A minibinder against a DUF5050 domain-containing protein from Bacillus

The surface this binder covers is the exposed edge of a strand near the target's N-terminus, together with the neighboring strands and loops. It offers backbone groups for hydrogen bonding, aromatic and aliphatic side chains for packing, and an acidic side chain for polar contacts.

The target, a DUF5050 domain-containing protein from a Bacillus species, or possibly one domain of it, has the sequence: MSYFQTIRGVDAENLYYIDENEHLYQVNKQNGNETRITDQKFSSIHVDENWIYYLNSGDNYHLYKMKKNGEDNQLLVKQEISDIHLLDNWIYSKIDGNQDIYRVKTDGTENRLFSKHI

The 68-residue starting binder is: MEEVKKEMEEILKKYSPEDMEEAMKKMFKVVEKYKVKPGTTYNLKGKEFLVLKAYKDGKPILKLYLLQ

Backbone model:
């Protein structure tokens, strides 16, 4: 257990960090309680009101989403992704060593090339 | 005025973003030294840090979180 953590996501009630074993923890903002909601492995996350979107380091850094209680874990994009950003209902992604930007809707539809050279 | 803030700022000046883990380790020692109150935040060089109370083996401890 580490005494310091970098927060990777924030919602109304929780902070989120990924530990050195690539496990996600929810930290309750009011009391500091930490909960590990899943055995999945994480390399990055973004959160909205209802979902956690993440790169699954246990599954080739493919893009997934799951509910805040760890249920309903879904594959969104079967592609090795190096970075993601959530904006509105879109997840923007980069493949390592590639300057092209891809995006997919948060429901998993409309996955396609968005922009070159960003 | 705030010795904690000054000491944490001095640590941040010494470390690049790539070395943030080591910087946080040192900043946590400052948090312990001054027994910073849980719920306290510090905004330093555009980064937000939060101290919360947690438990290790049933014993209360402090933890330091970098929000950005």
């Amino acid at each position: 257990m580490s005494y310091f953590q970098t927060i990777r996501g924030v919602d109304a009630e929780n902070l989120y960090y990924i530990d050195e074993n690539e496990h996600l923890y929810q930290v309750n903002k009011q009391n500091g309680n930490e909960t590990r909601i899943t055995d999945q492995k994480f390399s990055s996350i973004h959160v909205d009101e209802n979902w956690i979107y993440y790169l699954n380091s246990g599954d080739n850094y493919h893009l997934y989403k799951m509910k805040k209680n760890g249920e309903d874990n879904q594959l969104l994009v079967k592609q090795e992704i190096s970075d993601i950003h959530l904006l509105d209902n879109w997840i923007y992604s980069k493949i390592d060593g590639n300057q092209d930007i891809y995006r997919v809707k948060t429901d998993g539809t409309e996955n396609r090339l968005f922009s070159k050279h960003i | 005025m705030e010795e904690v803030k000054k000491e944490m700022e001095e640590i941040l000046k010494k470390y690049s973003p790539e070395d943030m883990e080591e910087a946080m380790k040192k900043m946590f020692k400052v948090v312990e030294k001054y027994k910073v109150k849980p719920g306290t935040t510090y905004n330093l060089k555009g980064k937000e840090f939060l101290v919360l109370k947690a438990y290790k083996d049933g014993k209360p401890i402090l933890k330091l979180y970098l929000l950005q």

All structures and binding effects described here are computed, not measured.

The binder's third strand pairs with the target's edge, Leu64 and Leu66 making backbone hydrogen bonds to the target's Tyr3, Gln5 and Ile7. Between them, Tyr65 lies across the target's side chains, while the nearby Lys63 forms a salt bridge with the target's Glu34. The binder's second helix covers the target's Tyr3 and Phe4, and its second strand reaches the target's Met1, Tyr3 and Gly32. Each round makes substitutions in the best design so far and is judged against it.

The first round changes Phe28 to Val, Leu64 to Glu and Leu67 to Val. Should these substitutions be made, recognition of the target is predicted to deteriorate sharply. No reliable complex emerges. Valine shortens the side chains that meet the target's Tyr3 and Ile7, and glutamate puts a charge in the pairing strand. Any of the three could be responsible.

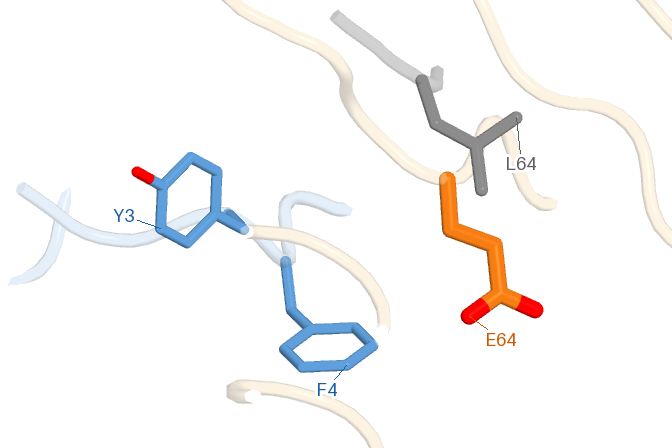
Leu64 to Glu beside the target's Tyr3 and Phe4, with the old side chain gray, the new one orange and target residues blue, as in all close-ups. Each close-up shows one of several predicted models, with close polar atoms joined by dashes; the text goes by what most predictions agree on, which may be fewer bonds.

The second round changes Tyr65 to Phe. For binding to the target, this is computed to be harmful. The ring still packs against the target's Gln5, Ile7, Tyr17 and Val27, but without its hydroxyl it cannot hydrogen-bond to Glu34. That bond appears to add something that packing alone does not supply.

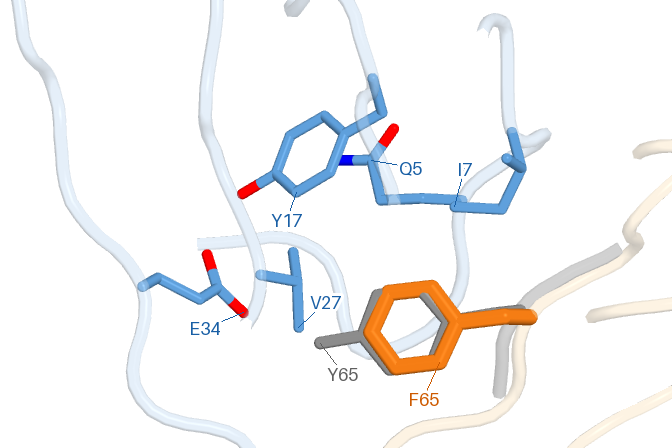
Tyr65 to Phe among the target's Gln5, Ile7, Tyr17, Val27 and Glu34.

Next come Ala54 to His, Lys63 to Met and Leu66 to Tyr. There is reason to expect that together they make binding weaker. His54, in the second strand, gains a hydrogen bond to the target's Gly32 backbone, and Tyr66 preserves the strand pairing. Met63, however, keeps only its packing on the target's Tyr3, giving up the salt bridge to Glu34 and the hydrogen bonds to Ser2 and Tyr17. Losing the lysine's amino group is a plausible cause, though the binder's Leu52 and Lys56 also lose contacts.

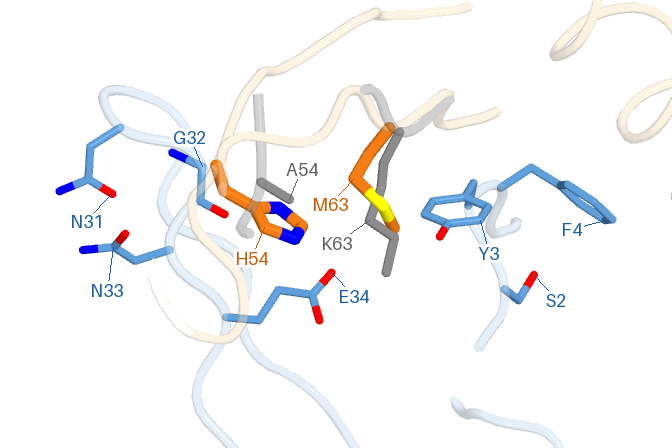
Lys63 to Met and Ala54 to His near the target's Ser2, Tyr3, Gly32 and Glu34.

The fourth round combines Met24 to Phe, Phe28 to Leu and Tyr65 to Phe. For this binder, the set is predicted to hinder binding severely. The complex cannot be modelled with confidence. Since Phe65 alone costs less, reshaping the helix face over the target's Tyr3 and Phe4 probably adds to the damage.

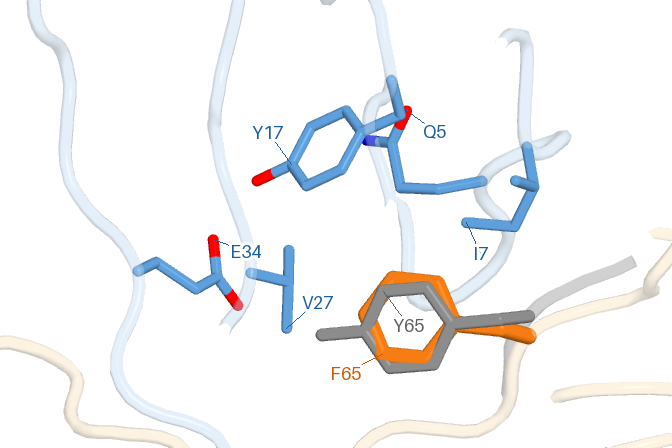
Tyr65 to Phe with the target's Gln5, Ile7, Tyr17, Val27 and Glu34.

The fifth round changes Leu67 to Ser. The predicted outcome, compared with the best design so far, is a loss. This loop residue, just past the pairing strand, still touches the target's Ile7, but a small polar side chain presumably covers isoleucine less well than leucine does.

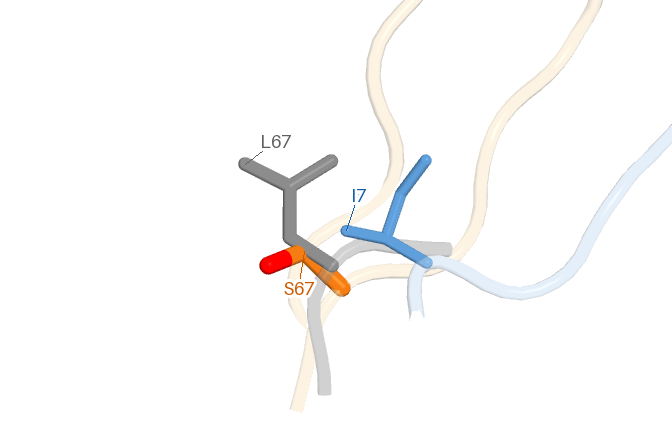
Leu67 to Ser beside the target's Ile7.

The sixth round changes Glu21 to Asp, Lys25 to Asn and Tyr55 to Glu. Should all three be made, recognition is predicted to improve. In the helix, Asp21 largely withdraws from the target's Phe4, while Asn25 still packs against it. Glu55, like the tyrosine before it, only grazes the target's Met1, and the binder's Gln68 gains contact with the target's Thr6. These modest shifts do not clearly explain the gain. All three substitutions are carried forward.

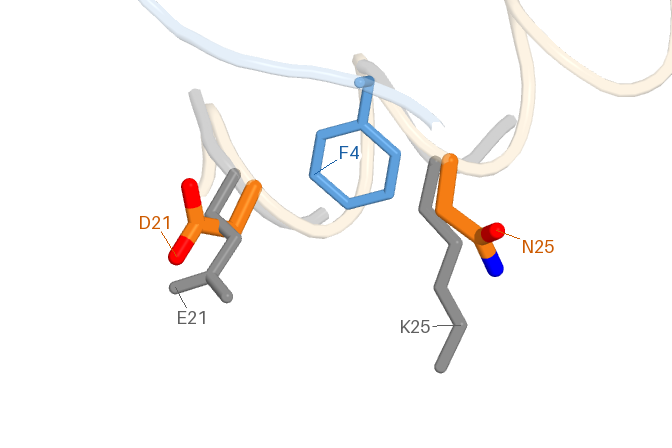
Lys25 to Asn and Glu21 to Asp around the target's Phe4.

The seventh round changes Leu52 to Glu. For binding to the target, this is computed to be very harmful. Leucine in the second strand rests on the target's Gly32, and with glutamate there is no credible docked arrangement. Glycine offers only backbone to pack against, so a carboxylate here would probably shed water without gaining a charged partner.

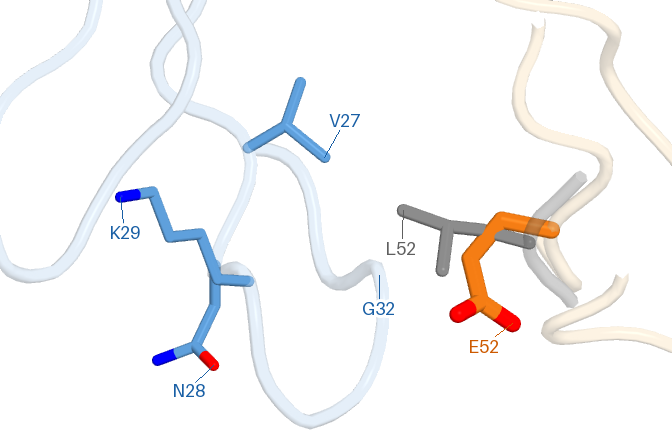
Leu52 to Glu near the target's Val27, Asn28, Lys29 and Gly32.

Then come Glu55 to Arg, Leu64 to Phe and Leu67 to Phe. There is reason to expect that they make binding much weaker. No dependable complex is found. The set reverses a charge near the target's Met1 and adds rings in the pairing strand and beside the target's Ile7. Crowding is possible, but the effects cannot be separated.

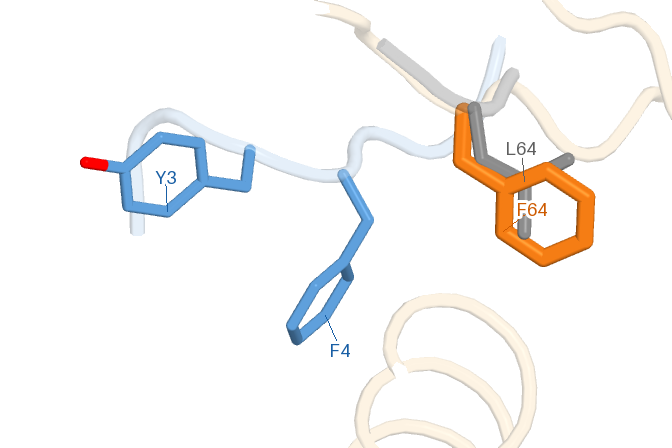
Leu64 to Phe near the target's Tyr3 and Phe4.

The ninth round changes Glu55 to Leu, Lys63 to Glu and Leu64 to Gln. For this binder, the combination is predicted to hinder binding greatly. The binder's placement becomes uncertain. Glu63 would set a negative charge against the target's Glu34, turning attraction into repulsion, although the polar Gln64 or the nonpolar Leu55 may also contribute.

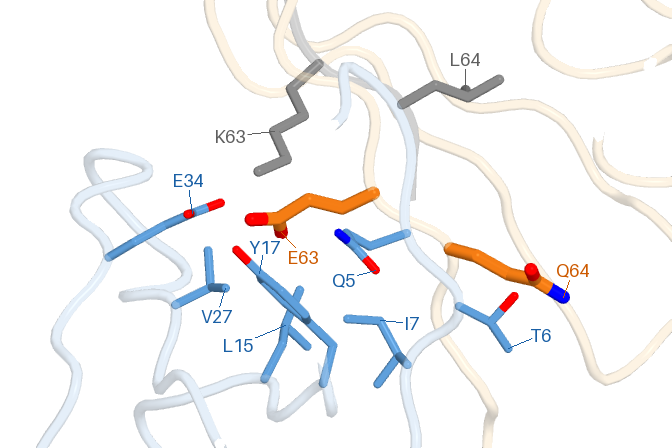
Lys63 to Glu and Leu64 to Gln, laid onto the earlier design's pose, with target residues including Gln5, Tyr17 and Glu34.

The tenth round changes Leu62 to Phe. The computed outcome is a large loss. No convincing complex remains, yet the original leucine, in the third strand, hardly reaches the target's Tyr3. Direct contacts do not explain this result, and the larger ring may instead disturb the binder's own packing.

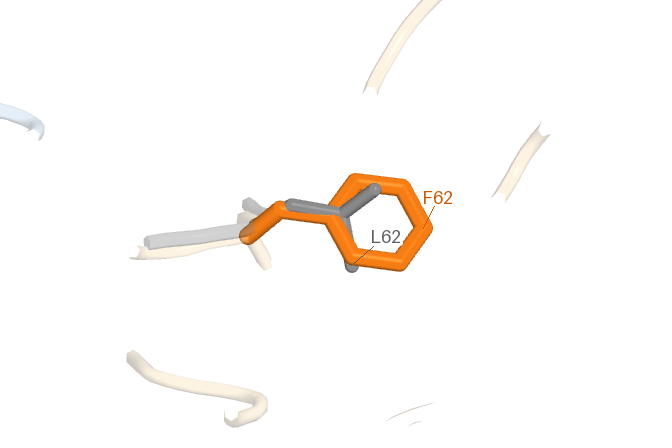
Leu62 to Phe, with no target residue close enough to be drawn.

The eleventh round changes Met24 to Leu, Asn25 to Pro and Ile61 to Ser. Should these be made, recognition is predicted to improve. Leu24 and Pro25 both pack on the target's Phe4, and the binder's Phe28 now joins them. Ser61 gives up most of isoleucine's contact with the target's Met1 and Tyr3. The hydrogen bond from the binder's Lys56 to Tyr3 disappears, as does the Gln68 contact, while a backbone hydrogen bond forms between Glu55 and Tyr3. A more nonpolar setting for Phe4 may explain the gain, even though proline often strains a helix. No substitution can be credited alone, and all three are kept.

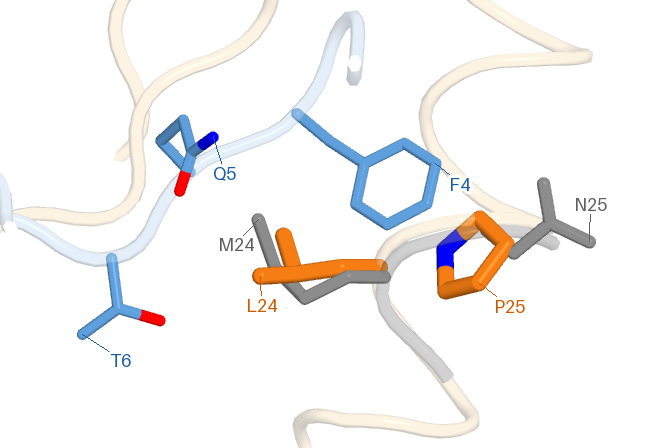
Met24 to Leu and Asn25 to Pro near the target's Phe4, Gln5 and Thr6.

The twelfth round changes Leu66 to Phe. For binding to the target, this is computed to be beneficial. Phenylalanine retains the backbone bonds to the target's Gln5 and Ile7 and the packing on Thr6. Elsewhere, the binder's Leu52 reaches the target's Lys29, and Tyr65 trades contact with Gln5 for contact with Leu15. The ring may seat the binder's sheet more favorably. The similar Tyr66 belonged to a losing set, but one that also removed Lys63. Phe66 is carried forward.

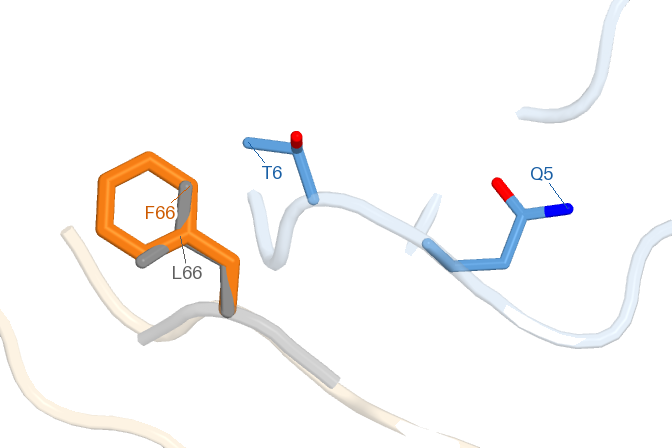
Leu66 to Phe beside the target's Gln5 and Thr6.

The thirteenth round changes Leu62 to Ala. There is reason to expect that this makes binding much weaker. Alanine, like leucine, only brushes the target's Tyr3, and the interface changes little beyond Tyr65 regaining the target's Gln5. With both a larger and a smaller residue faring badly, leucine probably fills a space that supports the binder's fold.

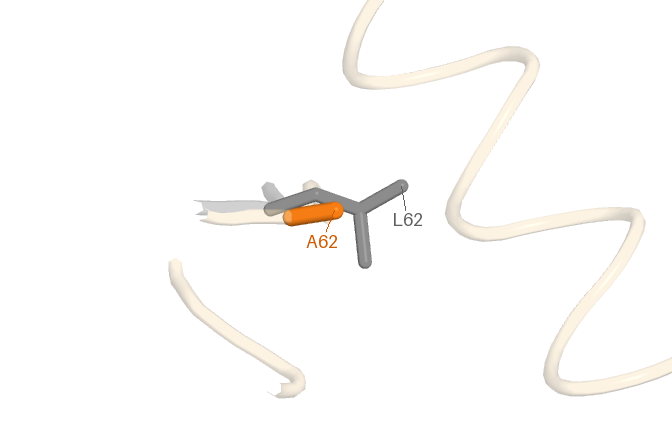
Leu62 to Ala, with no target residue near enough to appear.

The fourteenth round combines Phe28 to Trp, Lys63 to Leu and Tyr65 to Leu. For this binder, the set is predicted to hinder binding severely. No trustworthy complex forms. Neither leucine can hydrogen-bond through its side chain, so the target's Glu34 would lose both partners, and tryptophan may also crowd the target's Tyr3 and Phe4.

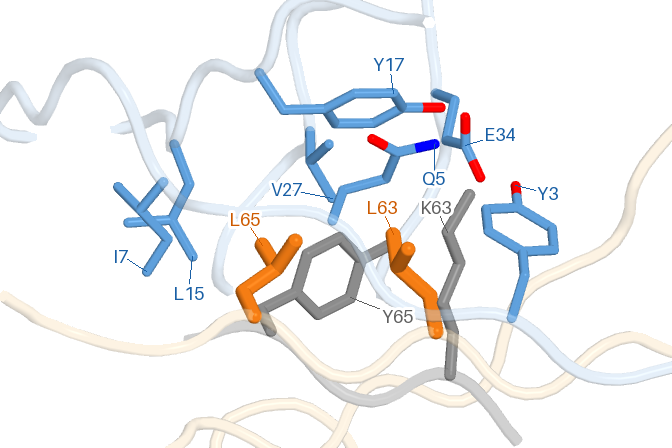
Lys63 to Leu and Tyr65 to Leu among target residues including Tyr3, Ile7, Tyr17 and Glu34.

Next are Phe28 to Tyr, Leu50 to Tyr and Lys56 to Glu. The predicted outcome is a large loss. The docking becomes unreliable. The set adds a hydroxyl near the target's Tyr3 and Phe4, enlarges a residue at the fringe of the target's Leu15, and reverses the charge of one lying on Tyr3. Which matters most is unresolved.

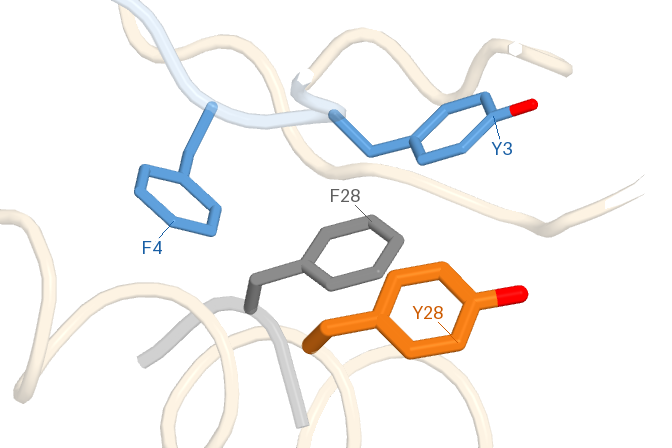
Phe28 to Tyr, laid onto the earlier design's pose, beside the target's Tyr3 and Phe4.

The sixteenth round changes Lys56 to Glu, Ser61 to Val and Leu64 to Ile. Should these be made, recognition is predicted to deteriorate sharply. Again no reliable complex is obtained. Valine and isoleucine generally suit strands, which casts suspicion on Glu56, shared with the previous round. However, every set that replaces Leu64 also fares badly, so its exact shape may matter.

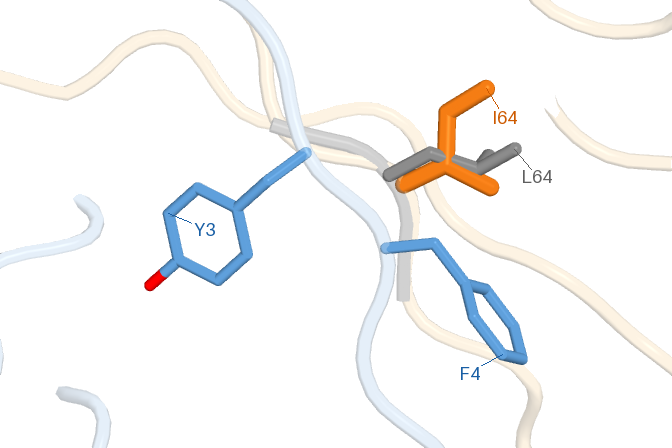
Leu64 to Ile near the target's Tyr3 and Phe4.

The best design overall comes from the twelfth round and carries Asp21, Leu24, Pro25, Glu55, Ser61 and Phe66. Its interface is modelled with confidence, and it is predicted to bind far better than the starting design.

Its sequence is: MEEVKKEMEEILKKYSPEDMDEALPKMFKVVEKYKVKPGTTYNLKGKEFLVLKAEKDGKPSLKLYFLQ

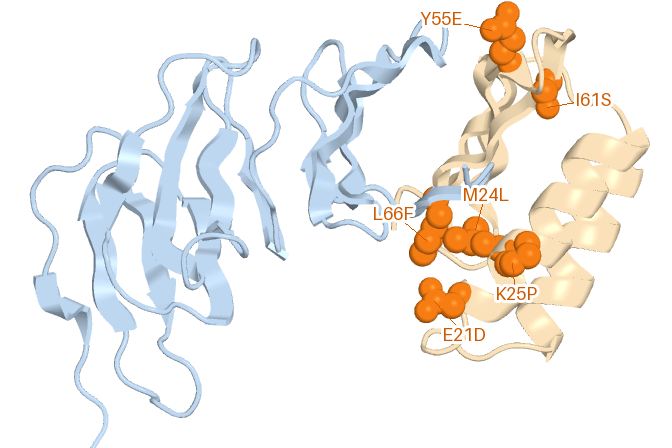
The whole final complex, with the target pale blue, the binder pale orange and side chains that differ from the start as orange spheres.

For this target, the predictions favor a binder strand that pairs with the backbone of Tyr3, Gln5 and Ile7 through positions 64 and 66, with phenylalanine preferred to leucine at 66. The target's Glu34 is best served by Lys63 and Tyr65, the first supplying a positive charge and the second a hydroxyl on a ring that covers the target's Ile7, Leu15, Tyr17 and Val27. Around this core, the predictions favor nonpolar packing: Leu24, Pro25 and Phe28 on the target's Phe4, Leu52 on its Gly32, and Leu67 on its Ile7.

They disfavor an acid at binder position 52, serine at 67, loss of the Tyr65 hydroxyl, and a larger or smaller residue in place of Leu62, despite its minimal contact with the target. The binder's Phe28, Lys56, Lys63 and Leu64 also seem best retained, though the evidence for each comes only from combined substitutions.